# Substitutions in a minibinder against a bacterial Nudix hydrolase domain

The surface this binder covers is mostly loops, where exposed prolines and phenylalanines lie among acidic side chains, with a strand and a helix alongside. It belongs to a bacterial Nudix hydrolase domain-containing protein, and the 71-residue minibinder meets it chiefly through helices 1 and 3.

Target sequence: MVDFFKYCPMCSTEMVFREESGVKRRVCPGCGFVQYRNPSPAVGMLVLDGNRVLLVKRKFEPFKGLWSIPSGFVEYDEDVRTTAVRELREETGLEVSIDSLAAVESCFDDPRGNAILILYTGVVEGGEMTAADDAVDIGYFALDELPPMAFEAHRKVLSEMADQMPHREG

Starting binder: GGKSPDEEFEEVMERIKEYAEYAKKNLNSDEELEKFLEDIFDSGDLLENQVRALYREIQVLKPELKYKKYN

Folding the sequences together gives this model.
């Protein structure tokens, strides 16, 4: 999990830190190469059934065995919405159409590196619910009775949704 | 021989799990948790996102312990 170049990939000079406007970056004193560290884009799908949300139990580290919103990293050449639908199908077997943009969150607790999580709401159009690919289990959970969650950003979004649920009259 | 990126990640995750188990067994106050996490970060053993991942693991195992910097 090395997140910086020790040696410049352009000229092999040892990289140094340089601070500019409060931001530290690795730069090459030999050729001027700058290593920017951008968060990775991730996208997920909120599939709701009343007050319950579709979650998957993670098959691999990080947070193996904890639950998450079905999600994945966006591929360099893939549209973000395409990734959202594909990842959901791969993990859950469900065909889902995107309804709306629900949230954009920064993720700082992924040991692989920081991410930006884009969350869409989705409507189930078909398919058979089956845990597959990166998921070992799948289920709908009440927003106020979540299982042990991976990633704070997922838990935070779901908790905020629970707080905004309309109260039932009478 | 040399370590692949996947092998390096697995070693980081193993350290995180070991630290989390230590915390579950041995830490009994927020002040002890704060020192534990800050010592790990200050030593350079884990990057900050990895210390945050460790804290997330600790929250699952021992939810009564809180670290205000990450709340």
């Amino acid at each position: 999990m090395v997140d910086f170049f020790k040696y410049c990939p352009m000229c092999s000079t040892e990289m140094v830190f340089r601070e500019e406007s409060g931001v530290k970056r690795r730069v090459c004193p030999g050729c001027g190469f700058v290593q920017y560290r951008n968060p990775s884009p991730a996208v997920g799908m909120l599939v709701l059934d009343g007050n319950r949300v579709l979650l998957v139990k993670r098959k691999f580290e990080p947070f193996k065995g904890l639950w998450s919103i079905p999600s994945g990293f966006v591929e360099y050449d893939e549209d973000v919405r395409t990734t959202a639908v594909r990842e959901l199908r791969e993990e859950t077997g469900l065909e889902v159409s995107i309804d709306s943009l629900a949230a954009v969150e920064s993720c700082f607790d992924d040991p692989r590196g920081n991410a930006i999580l884009i969350l869409y709401t989705g409507v189930v159009e078909g398919g058979e619910m089956t845990a597959a690919d990166d998921a070992v289990d799948i289920g709908y959970f009440a927003l106020d009775e979540l299982p042990p969650m991976a990633f704070e950003a997922h838990r935070k979004v779901l908790s905020e949704m629970a707080d905004q649920m309309p109260h039932r009259e009478g | 021989g040399g370590k692949s990126p996947d092998e390096e990640f697995e070693e980081v995750m193993e350290r995180i799990k070991e630290y989390a188990e230590y915390a579950k067994k041995n830490l009994n106050s927020d002040e002890e948790l704060e020192k534990f996490l800050e010592d790990i970060f200050d030593s350079g053993d884990l990057l900050e996102n990895q210390v945050r991942a460790l804290y997330r693991e600790i929250q699952v195992l021992k939810p009564e312990l809180k670290y205000k910097k990450y709340n």

Every structure and binding effect here is computed, not measured. Each candidate is made from, and compared with, the best design so far, called the baseline.

## 1. E8R/M13S/L47F

With E8R/M13S/L47F, is binding to the target tightened or loosened?

Result: Seemingly neither, by prediction, so the baseline stays.

In helix 1, the binder's Met13 rests against target Glu61, Pro62 and Pro111. The smaller serine keeps only Glu61, but binder Ile16 settles onto Pro111, perhaps compensating. Position 8 still only grazes the target, and loop position 47 trades target Asp3 for Val2.

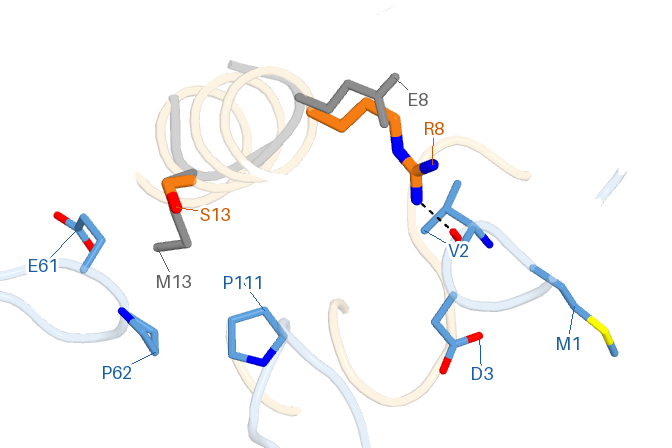
M13S and E8R with target Met1, Val2, Asp3, Glu61, Pro62 and Pro111, showing old side chains gray, new ones orange and target residues blue. Dashes in these pictures mark polar contacts in a single prediction; the text follows the consensus of the predictions, so the two can differ.

## 2. R52S

Can I order R52S without worrying about losing binding?

Result: No, binding is predicted to drop.

The binder's Arg52, in helix 3, lies against target Phe108 and Asp109, whereas serine reaches only Asp109. A long side chain probably helps by covering the phenylalanine.

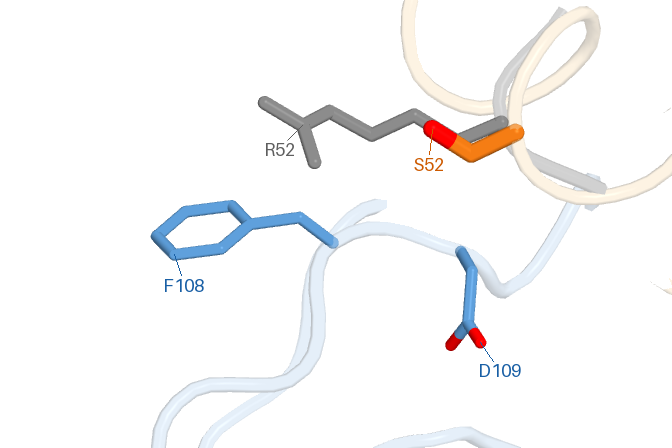
R52S beside target Phe108 and Asp109.

## 3. E8Q/K17F/R56E

Does E8Q/K17F/R56E bind the target more tightly than the baseline?

Result: No; predicted binding is far weaker.

No reliable bound arrangement emerges. In the baseline, binder Glu8 is peripheral, while Lys17 and Arg56 form salt bridges with target Glu61 and Glu152, respectively. Removing both positive charges and placing an acid near Glu152 plausibly hurts, though no single substitution can be blamed.

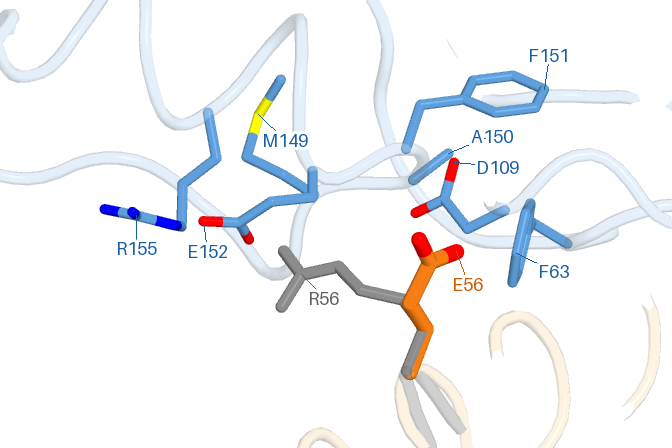
R56E laid onto the baseline's pose, with target Phe63, Met149, Glu152 and Arg155.

## 4. R56Q

Weaker or stronger: the binder with R56Q?

Result: Neither, as modelled, and the baseline keeps arginine.

From helix 3, binder Arg56 touches target Phe63, hydrogen-bonds to the Met149 backbone and pairs with Glu152, but also sits near the positive Arg155. Glutamine simply contacts Phe63 and Asp109. Relief from repulsion may offset the lost bonds.

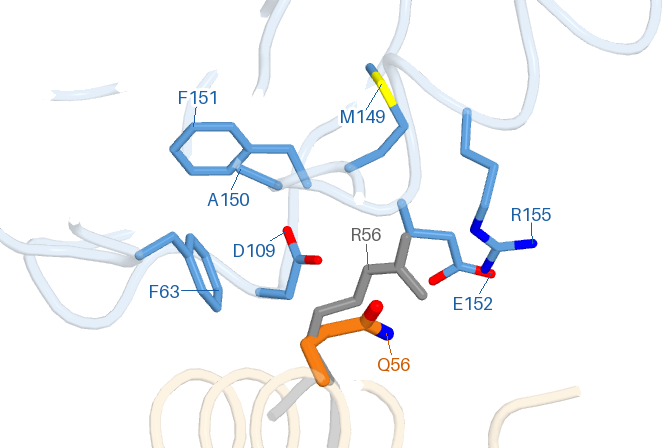
R56Q among target Phe63, Asp109, Met149, Glu152 and Arg155.

## 5. R56F

Does R56F tighten or loosen binding?

Result: It loosens it, going by the prediction.

The binder's new ring meets target Phe63, Phe151 and Arg155, but cannot supply arginine's hydrogen bond or salt bridge. Since glutamine loses those too without apparent cost, this partly charged site may prefer a flexible, polar side chain.

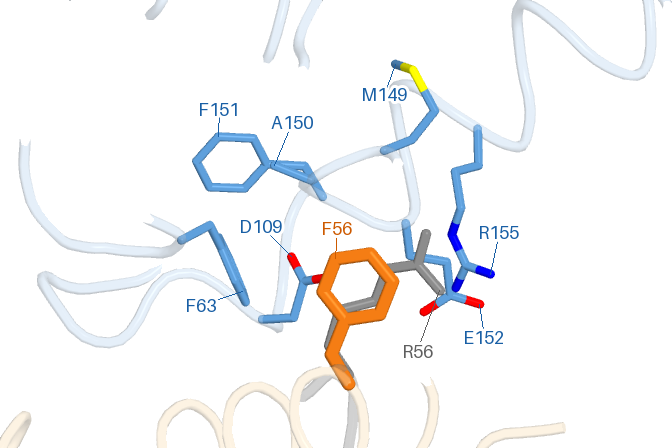
R56F among target Phe63, Phe151, Glu152 and Arg155.

## 6. L47P

Is L47P safe to order without losing binding?

Result: Yes, binding is expected to improve, and L47P joins the baseline.

The binder's Leu47 leans on target Asp3, while proline makes no lasting target contact, so contacts do not explain the gain. Proline restricts the backbone and may steady the loop leading into helix 3.

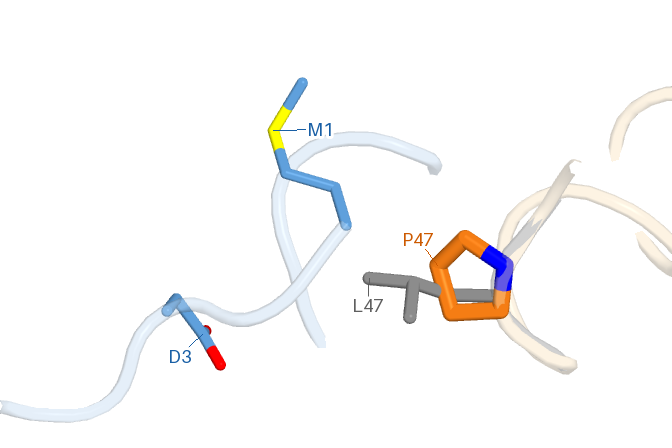
L47P near target Met1 and Asp3.

## 7. I16L/N49S/R52I

Is I16L/N49S/R52I a tighter binder than the baseline?

Result: No; computed binding is much weaker.

This candidate cannot be placed on the target with confidence. In the baseline, binder Ile16 brushes target Pro111, Asn49 hydrogen-bonds to the backbone of Asp110 and Pro111, and Arg52 covers Phe108 and Asp109. Shortening two side chains that hold one target loop may release it, although the three effects are not separated.

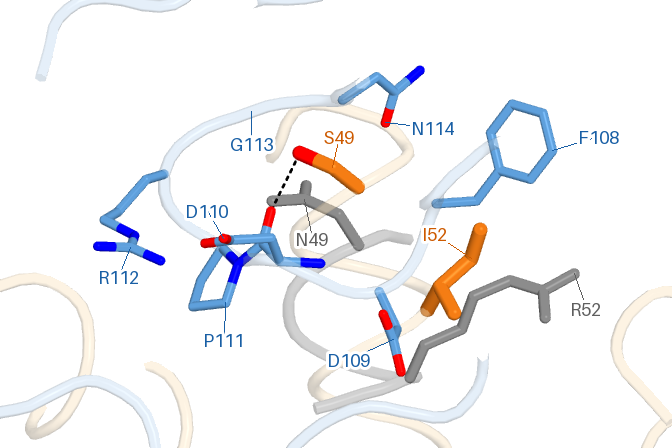
N49S and R52I beside target residues Phe108 through Asn114.

## 8. P47T

Weaker or stronger: the binder carrying P47T?

Result: Far weaker, by prediction.

Threonine restores contact with target Asp3, and binder Asn49 gains contacts with Phe108 and Pro111. However, binder Arg52 leaves target Asp109, Arg56 loses its salt bridge to Glu152, and Glu10 approaches the like-charged Glu61. These scattered changes suggest that the binder's loop influences how both helices sit.

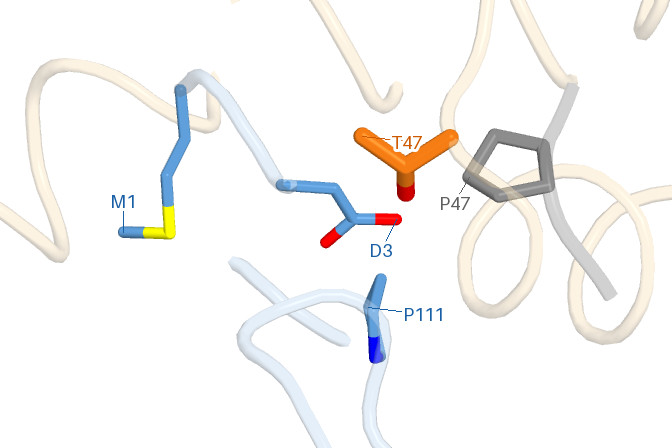
P47T with target Met1, Asp3 and Pro111.

## 9. M13L/P47F/E57Q

With M13L/P47F/E57Q, does the hold on the target tighten or loosen?

Result: The modelled hold loosens.

Binder Leu13 keeps methionine's partners, Phe47 finds target Phe4, and Gln57 stays on target Phe63 while shedding a negative charge near Glu61. Yet binder Phe9 loses target Glu61 and Pro62, and Lys17 loses its salt bridge. Giving up proline may contribute, as candidate 8 suggests.

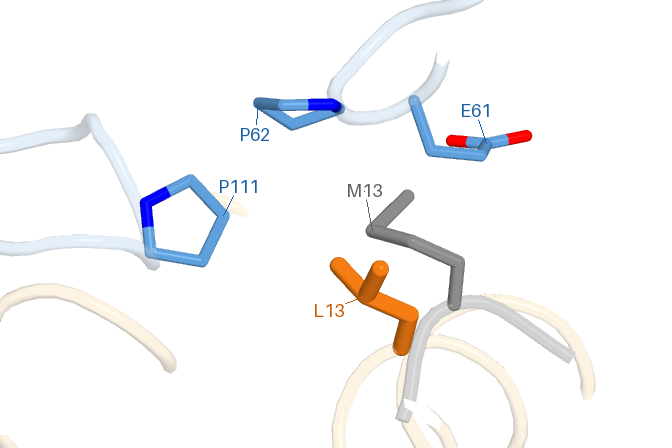
M13L against target Glu61, Pro62 and Pro111.

## 10. F9Y/K17R/Q50K

Can I order F9Y/K17R/Q50K and expect to keep binding?

Result: No, predicted binding falls sharply.

No dependable complex forms, leaving the cause uncertain. In the baseline, binder Phe9 fits against target Glu61, Pro62, Pro111 and Arg112, Lys17 pairs with Glu61, and Gln50 hydrogen-bonds to the Pro111 backbone. An added hydroxyl, a bulkier cation or a new charge could each disturb that fit.

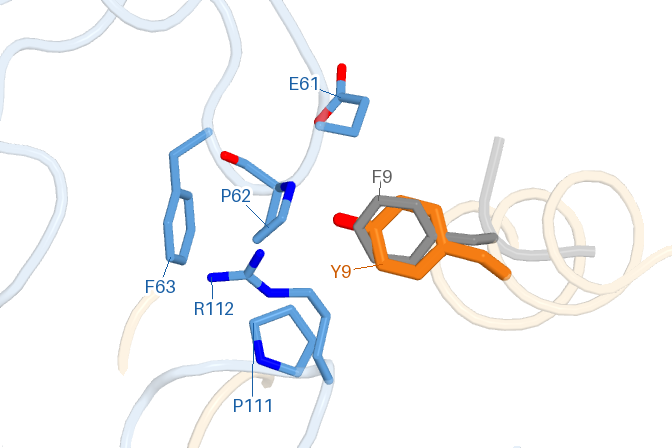
F9Y among target Glu61, Pro62, Phe63, Pro111 and Arg112.

## 11. Q50H

Does the Q50H candidate bind more tightly than the baseline?

Result: No; binding is computed to be weaker.

At this helix 3 position, both glutamine and histidine touch target Pro111 and hydrogen-bond to its backbone. The contacts leave the loss unexplained, though the stiffer ring may make them with poorer geometry.

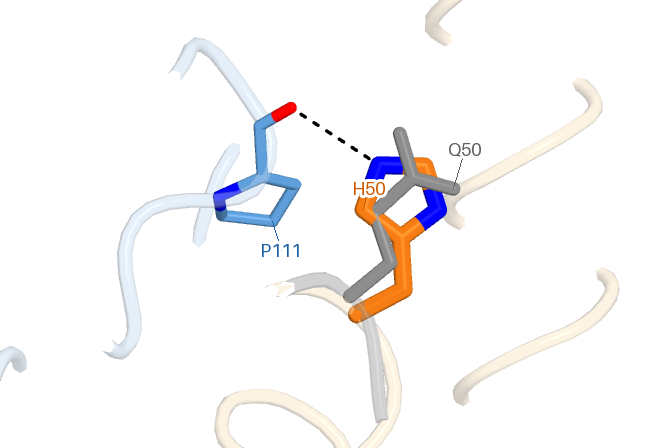
Q50H beside target Pro111.

## 12. N49Q

Is the binder weaker or stronger with N49Q?

Result: Much weaker, as modelled.

The binder's Asn49 hydrogen-bonds to the target backbone at Asp110 and Pro111. Glutamine touches both, plus Gly113, but loses the bonds. The amide is the same, so one extra methylene probably carries it out of position.

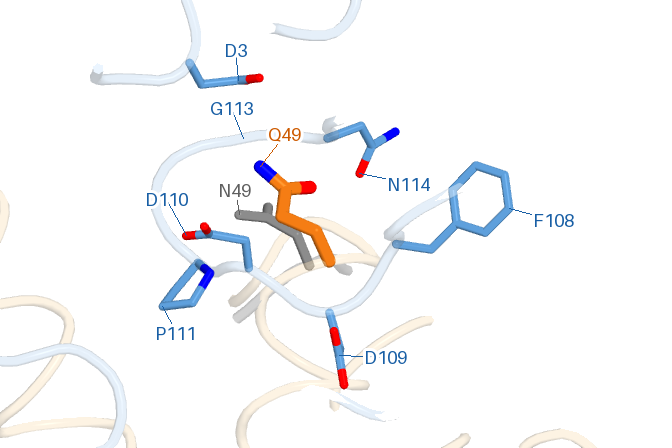
N49Q with target Asp110, Pro111 and Gly113.

## 13. V60P

With V60P, is binding tightened or loosened?

Result: Greatly loosened, according to the prediction.

The binder's Val60 rests on target Leu66, while the proline candidate finds no convincing placement. Unlike position 47, this site is helical, and proline, lacking a backbone amide hydrogen, probably distorts helix 3.

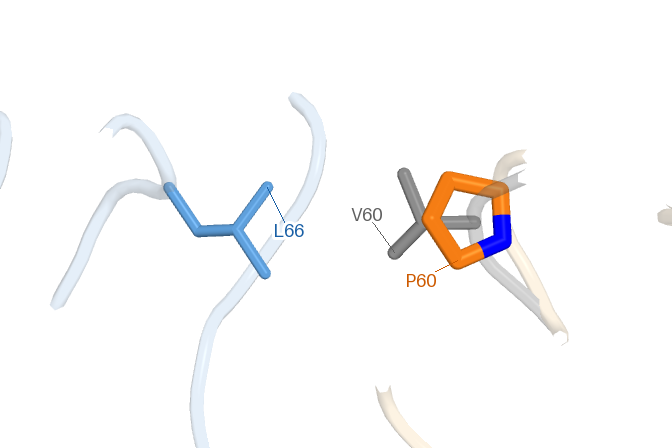
V60P laid onto the baseline's pose, beside target Leu66.

## 14. F9L/R56Q/E57Y

Can I order F9L/R56Q/E57Y without sacrificing binding?

Result: Yes, predicted binding improves, and all three enter the baseline.

Binder Leu9 keeps target Glu61 and Arg112, gives up Pro62 and Pro111, and adds Met1. Gln56 exchanges arginine's salt bridge and backbone bond for a hydrogen bond to target Arg155. Tyr57 removes an acid near target Glu61 and spans Phe63 and Leu66. An aromatic ring plausibly suits that hydrophobic patch, but its contribution is not isolated.

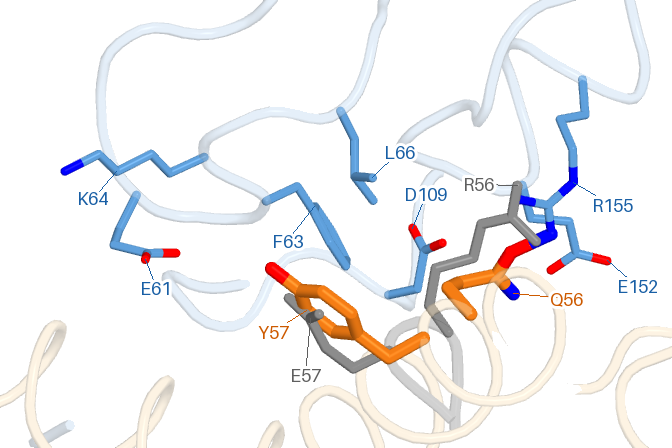
R56Q and E57Y with target Glu61, Phe63, Leu66, Glu152 and Arg155.

## 15. Q56R

Does Q56R bind the target more tightly than the baseline?

Result: Yes, it is predicted to, and it becomes the baseline.

Binder Arg56 regains the salt bridge to target Glu152 and the bond to the Met149 backbone, and also lies against Phe151. These apparently outweigh the nearby charge of Arg155 and binder Val60's departure from target Leu66. Arginine and glutamine are level in candidate 4, so the preference seems to depend on the surrounding binder residues.

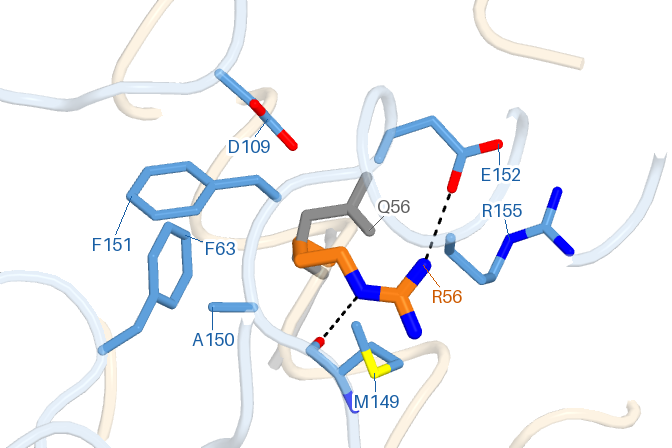
Q56R among target Phe63, Met149, Phe151, Glu152 and Arg155.

## What the predictions favor

The best design overall is candidate 15, which carries F9L/L47P/E57Y relative to the start. Its predicted binding is far better, and its interface is modelled with confidence.

Final binder: GGKSPDEELEEVMERIKEYAEYAKKNLNSDEELEKFLEDIFDSGDLPENQVRALYRYIQVLKPELKYKKYN

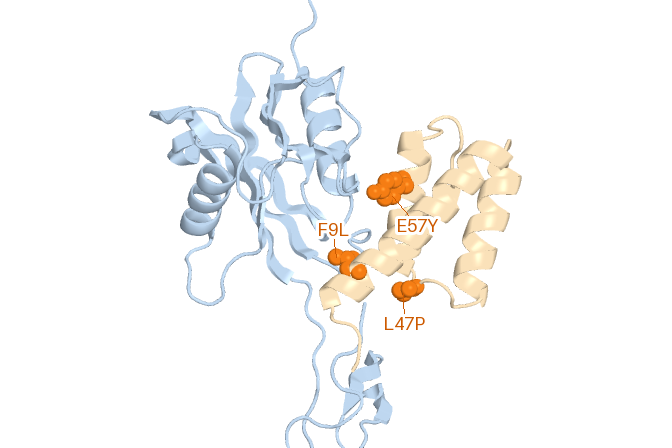
The whole final complex, with the target pale blue, the binder pale orange and side chains that differ from the start as orange spheres.

Helix 3 carries most of the modelled interface. Against the target loop from Phe108 to Pro111, the predictions favor asparagine at binder position 49 and glutamine at 50 for backbone hydrogen bonds, with a long arginine at 52. At 56 they favor arginine reaching target Glu152 and Met149, with glutamine a workable second.

Around target Glu61, Phe63 and Leu66, they favor binder Leu9 and Tyr57, supported only as a pair. Binder Met13 and Lys17 supply packing and a salt bridge there, though neither is tested alone. In the binder's loop, proline is preferred at 47 despite making no steady contact.

The predictions argue against lengthening binder Asn49, shrinking Arg52, putting histidine at 50 or phenylalanine at 56, removing both salt bridges together, replacing Pro47, or introducing proline at helical position 60.